Nanobody mutations against a fungal EthD domain protein

The target was an EthD domain-containing protein from the fungus Rachicladosporium, possibly a single domain of the full protein. Its site combined strands, nearby loops and a helical patch rich in aromatic residues. The binder was a nanobody of 115 residues, numbered here sequentially along the chain rather than by an antibody scheme.

Target sequence: MTNLELKDPKVSAPNSSSDGKIGQGLLKRRAGTSHEAFRQYYIEHHGPVALPWCFAMNVKYYAQIHKPLRWANDAVREKYSQTTDLEQWDAVAKMLFPINFDFAEWFASSSVGKRYFQDVILPDERRFLLSNAMEHLQGVDAGSVVGDRVVLIADGKAAVDFQQWEKLFDATE

Starting nanobody: QVQLVESGGGLVQAGGSLRLSCAASGFIALPYYMYWYRQAPGKEREWVAAISVVDGSTEYADSVKGRFTISRDNAKNTVYLQMNSLKPEDTAVYYCYVNSFGQYWGQGTQVTVSA

Modelled complex:
Amino acid sequence: MTNLELKDPKVSAPNSSSDGKIGQGLLKRRAGTSHEAFRQYYIEHHGPVALPWCFAMNVKYYAQIHKPLRWANDAVREKYSQTTDLEQWDAVAKMLFPINFDFAEWFASSSVGKRYFQDVILPDERRFLLSNAMEHLQGVDAGSVVGDRVVLIADGKAAVDFQQWEKLFDATE
Amino acid sequence: QVQLVESGGGLVQAGGSLRLSCAASGFIALPYYMYWYRQAPGKEREWVAAISVVDGSTEYADSVKGRFTISRDNAKNTVYLQMNSLKPEDTAVYYCYVNSFGQYWGQGTQVTVSA
């Protein structure tokens, strides 16, 4: 599979606008795993696993930002450095959602989305993220963290093969 | 734009109860949690309780476990903190907080527990 060859340094990261909002969160790896194992699993397995769910939420852009992580500028560093040590975090998930997206409403109304999360997403997260779900994710402002960017959805289209997971999602009732 | 609006604070005698509410709208989340924090005068803000919107799981700080209960109402997109057996040490401004793909704080509601 050559999906990692589709990584394009010229694909611009979108900003929040009237067309959508960027959500961005720091992720922490499962205890006892190396950074290299975490990076490989997140890019090559969990990324594709998440794509059908992202498409169901109408996410038009999804990127992972990998180590080395740094704050985008001095003002951002000042805002976060007393509460957040980037060295303790392993990656960033960055997604463009519809402008009026409400996860709680969507999750409550989407039986397929809820089941796929519970049966597929959450168990997969437990394989590579810190086991305490409330501690493995921390939201940060859009554009606040820079690092090694890997794009999985650009302009509403997958940048990696996820056919296995698309088929599984479509079969979920 | 995310909006968090707390209510239900007030003055209560020790041993009493209060129920705090947080009405939430405009969330960007995947997955997300809703939290209660509190800040007593002269102290740093501290975590009190958390609930997952996704699976309903809850966690509590040791100082409130067994006395406080966090819950939510999906139909109203509202999270509650039922505070029982209140102590003067619970006196603080209570904040609703969402940590999803963004960090959002409410304005806070004052709880005062008199001896």

All structures and outcomes here were computed by prediction, and none was measured in an assay. A script chose the mutations, always in the nanobody, and each variant was compared with the baseline, the best design up to that point.

The starting design served as the first baseline, and the first variant was P31I + Q103D. In CDR1, P31 had rested on target F117, while Q103 in CDR3 had hydrogen-bonded to the backbone of target G139. Predicted affinity fell, and the complex could not be modelled reliably. Losing proline's rigidity or glutamine's reach and hydrogen-bond donor could each have been responsible.

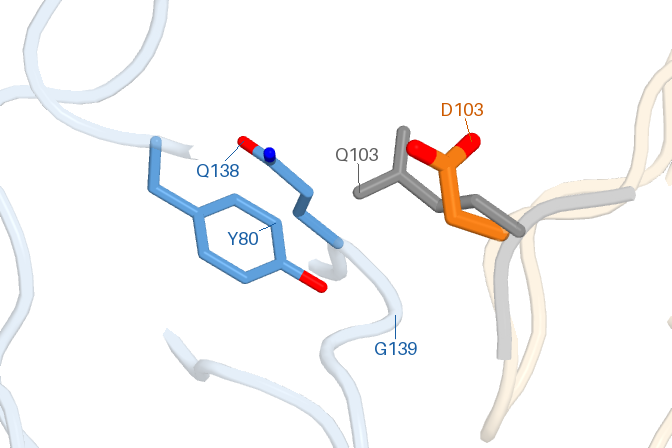
Q103D near target Y80, Q138 and G139, with the old side chain in gray, the new one in orange and target residues in blue. In every panel, a dashed line is a polar contact in that particular model; the text follows the consensus of the predictions, so the two can differ.

Y33I + S100L changed a CDR1 tyrosine lying against target A133 and M134, and a CDR3 serine whose backbone bonded to that of target G139. It was a much poorer predicted binder. No dependable binding mode emerged, so neither new aliphatic side chain could be singled out.

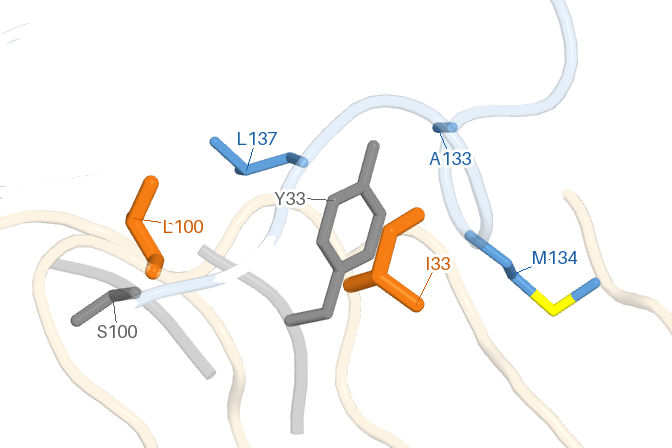
Y33I and S100L with target A133, M134 and L137.

F101W enlarged a CDR3 ring that had sat among target G23, Q24, G25, A93, M95, F97 and L137. The variant underperformed in silico. Tryptophan gained a backbone hydrogen bond with target Q24 but left F97 and L137, and nanobody S100 lost its bond to target G139. The larger ring probably could not settle there without displacing its loop.

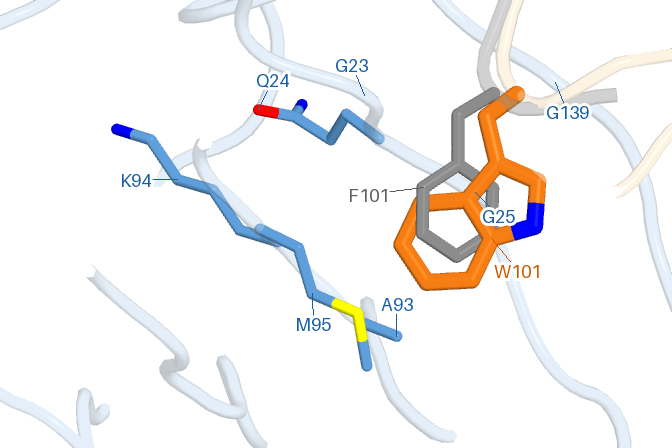
F101W among target G23, Q24, G25, A93, K94, M95 and G139.

In I28E + E59S, the CDR1 isoleucine had touched target K21 and F97, and the CDR2 glutamate had touched target M134. The pair came out behind in the prediction. E28 kept the same neighbors, S59 made no lasting contact, and the CDR1 backbone gained hydrogen bonds to target D102 and F103. A charge beside an aromatic ring, or the lost methionine contact, may have outweighed those gains.

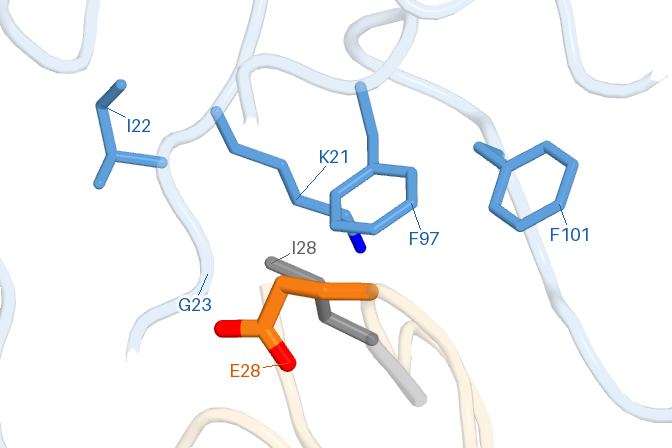
I28E with target K21, I22, G23, F97 and F101.

Y33R + F101T replaced both the tyrosine beside target A133 and M134 and the phenylalanine lying across the target's strands. Predicted affinity rose sharply, and this became the baseline. R33 kept the tyrosine's partners, whereas T101 only grazed the target. Nanobody L30 left target W53 and now lay against Q24 and F97, while nanobody A29 and V53 reached target F101 and F103, respectively. Removing the CDR3 ring may have made room for CDR1, although the two mutations shared the credit.

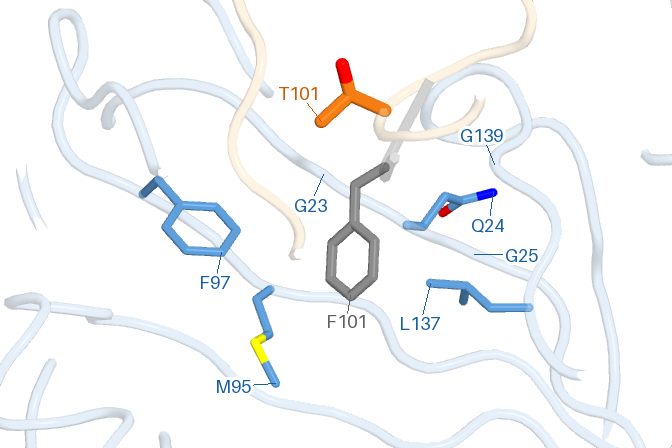
F101T with target G23, Q24, G25, M95, F97, L137 and G139.

Next came I28L + R33Y. The backbone of I28 now bonded to that of target F103, and R33 lay against target A133 and M134. The combination was predicted to be very damaging, and it yielded no trustworthy complex. Losing arginine's charge was a plausible cause, but this variant could not separate that from the leucine.

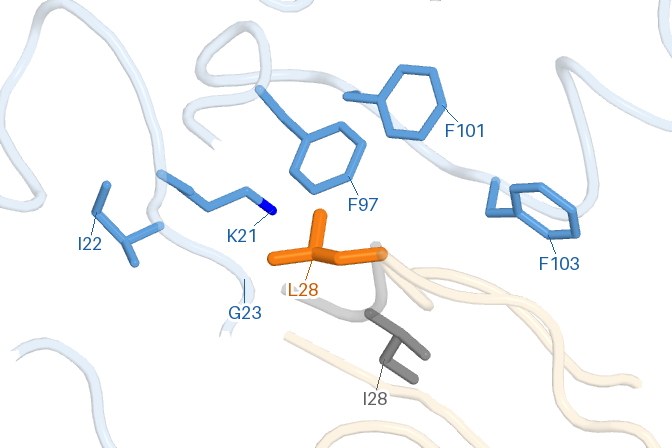
I28L with target K21, I22, G23, F97, F101 and F103.

L30F put a ring where leucine had met target Q24 and F97. It outperformed the baseline in silico and was carried forward. F30 kept both contacts and added target G23 and L137, all former neighbors of the nanobody's original F101. Glycine leaves a strand's surface exposed, so a flat ring probably covered this patch better than leucine could.

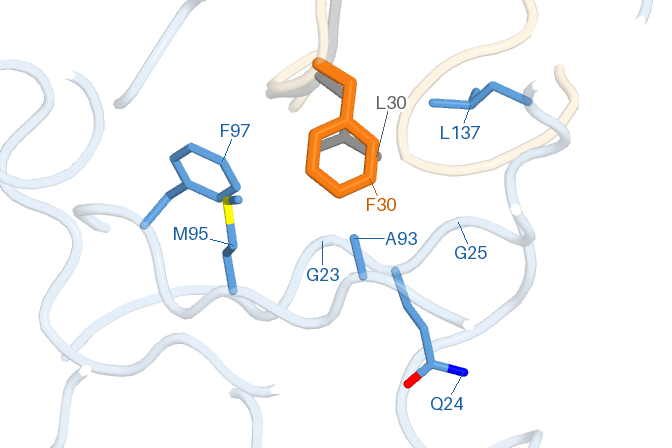
L30F among target G23, Q24, G25, A93, M95, F97 and L137.

R33Y + S100D altered the arginine touching target M134 and a serine that now only brushed target Q24, L137 and G139. Predicted affinity fell steeply. Y33 contacted target A133 instead of M134, and D100 stayed peripheral. Both variants that restored the tyrosine had fared badly, suggesting that a long, positive side chain suited this spot beside target E135.

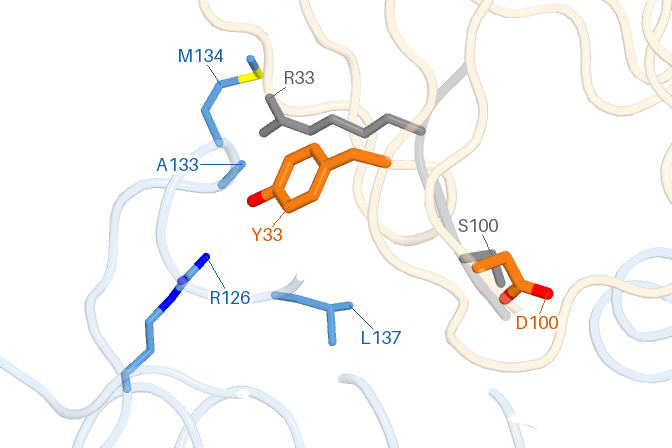
R33Y and S100D with target R126, A133, M134 and L137.

E59R + S100D paired the same change to that lightly engaged serine with a charge reversal at E59, which no longer had a persistent target partner. This came out far behind in the prediction. R59 found no partner either, D100 remained marginal, and nanobody V53 lost target A104. These small shifts did not explain so large a drop.

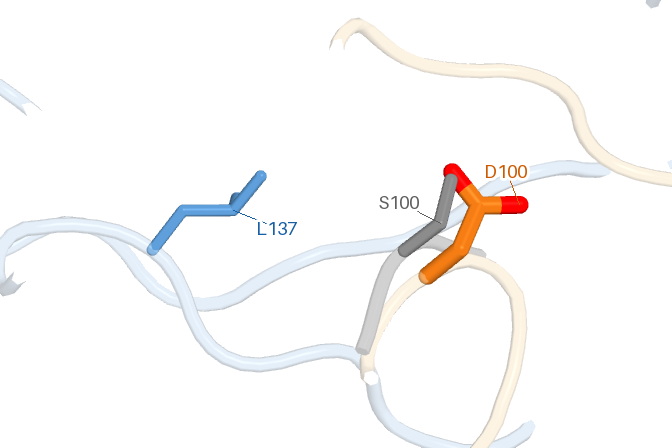
S100D beside target L137.

P31M replaced a proline that by now nestled against target W53, F103 and F117. The result was a far poorer predicted binder. Methionine kept only a glancing contact with target F103. Proline's compact ring sits well against aromatic faces and restrains its own backbone, and a flexible chain probably did neither job as well.

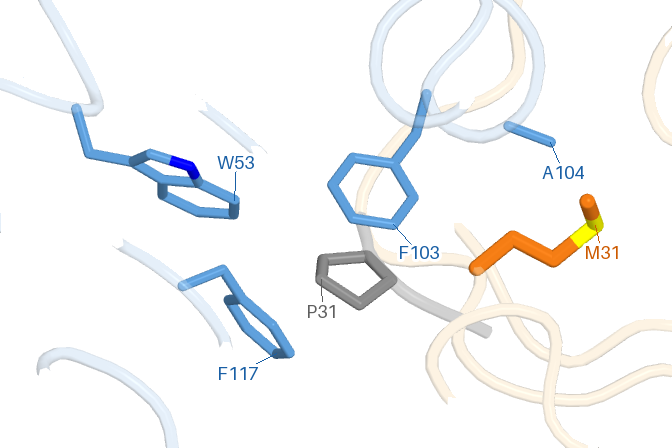
P31M with target W53, F103, A104 and F117.

I28G + S100Q removed the side chain from the residue backbone-bonded to target F103 and lengthened the serine skirting target Q24, L137 and G139. It underperformed badly in silico, with no credible placement on the target. Glycine may have loosened CDR1, though the glutamine could also have contributed.

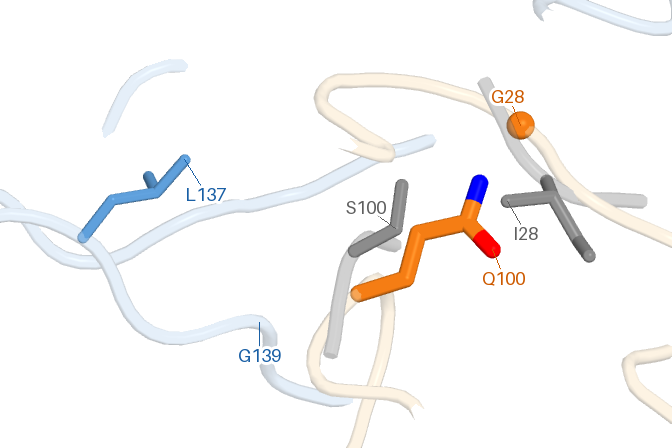
I28G and S100Q with target L137 and G139.

T101I changed a threonine in contact with target G23. Predicted affinity dropped a long way. Isoleucine left G23 and only skimmed target G139, while nanobody N99 lost its hydrogen bond to G139 and nanobody Q103 lost target Q138. With F30 occupying the strand surface, a larger, nonpolar residue may have pushed CDR3 out of position.

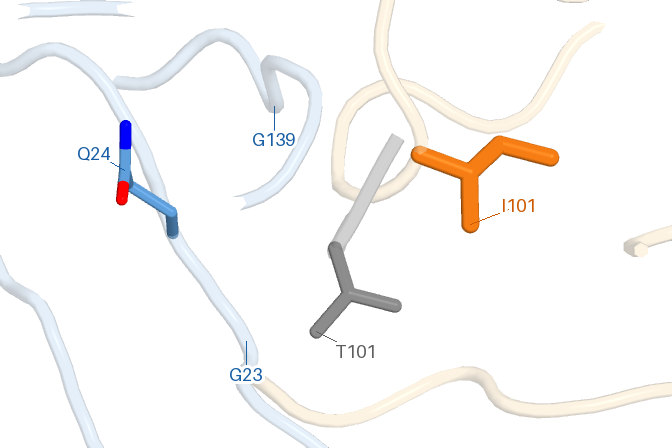
T101I with target G23, Q24 and G139.

S100D was then tested alone, at the serine loosely adjoining target Q24, L137 and G139. It was predicted to be tolerated, with essentially no change, and the baseline stayed. Aspartate kept the same faint contacts. This pointed to R33Y and E59R as the likely sources of the losses when each had been paired with it.

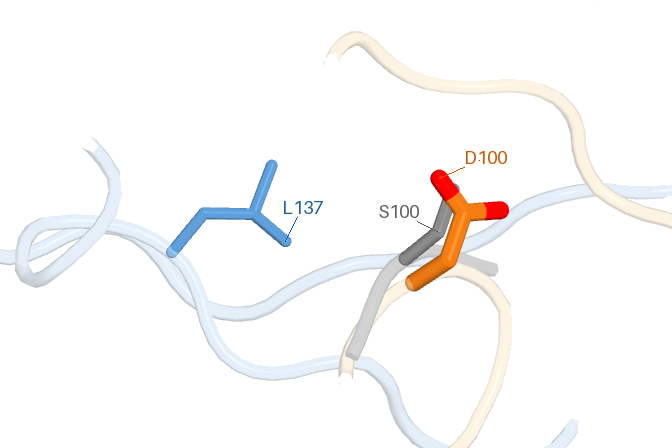
S100D next to target L137.

F27L + E59G changed a CDR1 ring spread over target K21, I22, G23 and F97, along with the unengaged CDR2 glutamate. The variant came out well behind in the prediction. The nanobody shifted: L27 took over the backbone bond to target F103, and I28 moved onto target K21 and G23. The ring had probably held CDR1 in register, although an effect of G59, which made no stable contact, could not be excluded.

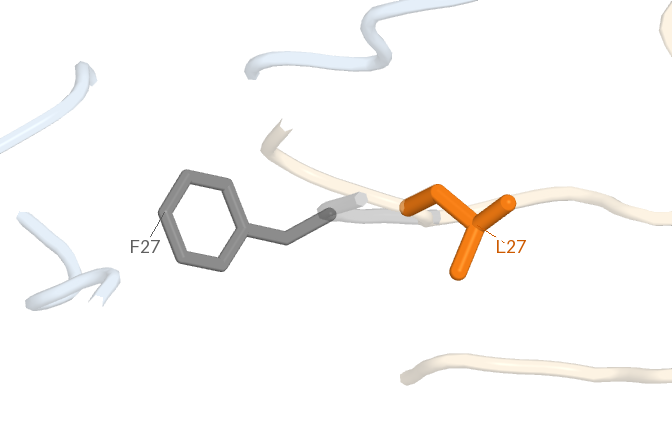
F27L, with the old binder laid onto the new pose.

I28L + S100D combined changes at the isoleucine backbone-bonded to target F103 and the serine near target Q24, L137 and G139. The pair was predicted to be advantageous and became the baseline. L28 kept the backbone bond and D100 stayed at the fringe, so the contacts did not explain the gain. Since S100D alone had been neutral, leucine probably supplied it, at least alongside aspartate, perhaps because branching farther from the backbone eased the loop's conformation.

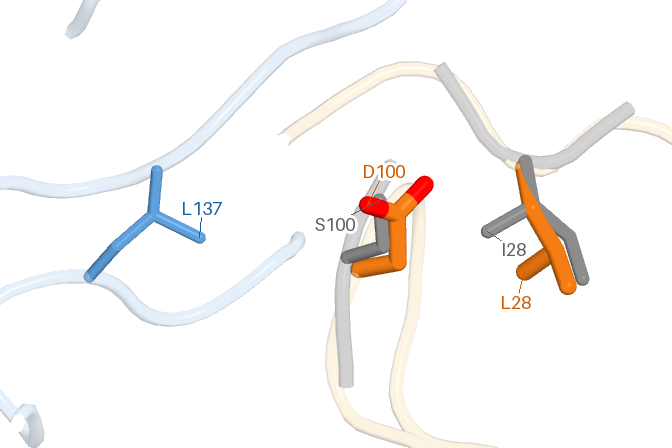
I28L and S100D with target L137.

F27D + F30L removed the rings covering target K21, I22, G23 and F97 on one side and G23, Q24, F97 and L137 on the other. Predicted affinity fell heavily, and the modelled complex became uncertain. Leucine had already been the poorer choice at position 30, and aspartate was probably ill suited to replacing a nonpolar contact.

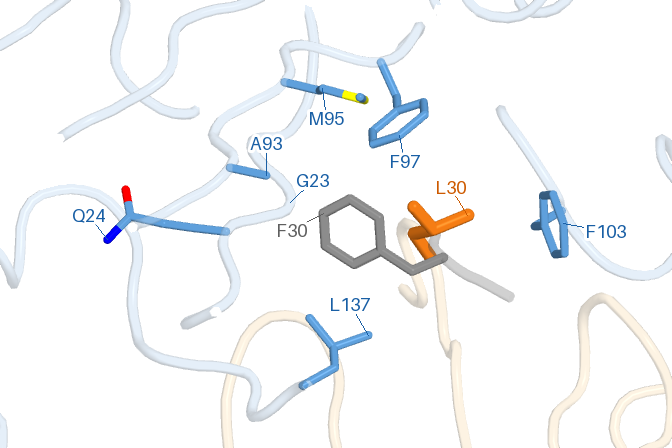
F30L among target G23, Q24, A93, M95, F97, F103 and L137.

F30I + P31M changed the ring on the target's strands and the proline against target W53, F103 and F117. This was a much poorer predicted binder, with no convincing pose. P31M had been damaging by itself, so isoleucine's share remained unknown.

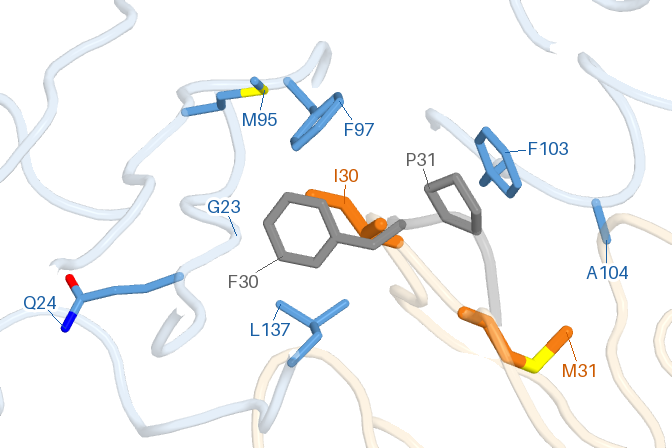
F30I and P31M with target G23, Q24, M95, F97, F103, A104 and L137.

The best design overall carried I28L + L30F + Y33R + S100D + F101T. It was a far better predicted binder than the start, with a confidently modelled interface.

Final nanobody: QVQLVESGGGLVQAGGSLRLSCAASGFLAFPYRMYWYRQAPGKEREWVAAISVVDGSTEYADSVKGRFTISRDNAKNTVYLQMNSLKPEDTAVYYCYVNDTGQYWGQGTQVTVSA

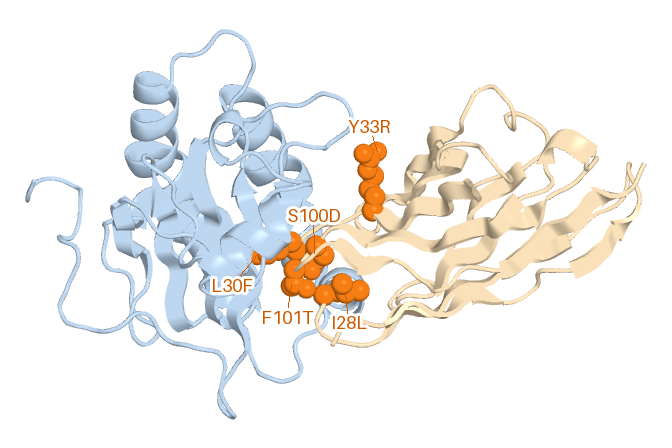
The final complex, with the target in pale blue, the nanobody in pale orange and the mutated side chains as orange spheres.

The predictions favored an interface led by CDR1. They preferred phenylalanines at nanobody positions 27 and 30 over the strand surface around target G23 and F97, and proline at 31 against target W53, F103 and F117. Leucine suited position 28, whose backbone bonded to target F103. Arginine was favored at 33, where it formed a salt bridge with target E135 in the final model, supported by a hydrogen bond from nanobody Y35.

Around that core, nanobody Y32, V53 and V54 covered the helical patch at target F103, and framework N77 bonded to target D102, though none was varied. In CDR3, N99 and Q103 hydrogen-bonded to the target backbone along L137 to G139. Small, polar threonine was favored at nanobody position 101, and either serine or aspartate served at 100.

The predictions argued against giving up the CDR1 rings or proline, restoring tyrosine at 33, or placing a bulkier hydrophobic residue at 101. They also advised caution with nanobody E59: it had no lasting contact in the later baselines, yet every variant that changed it, always with another mutation, came out behind.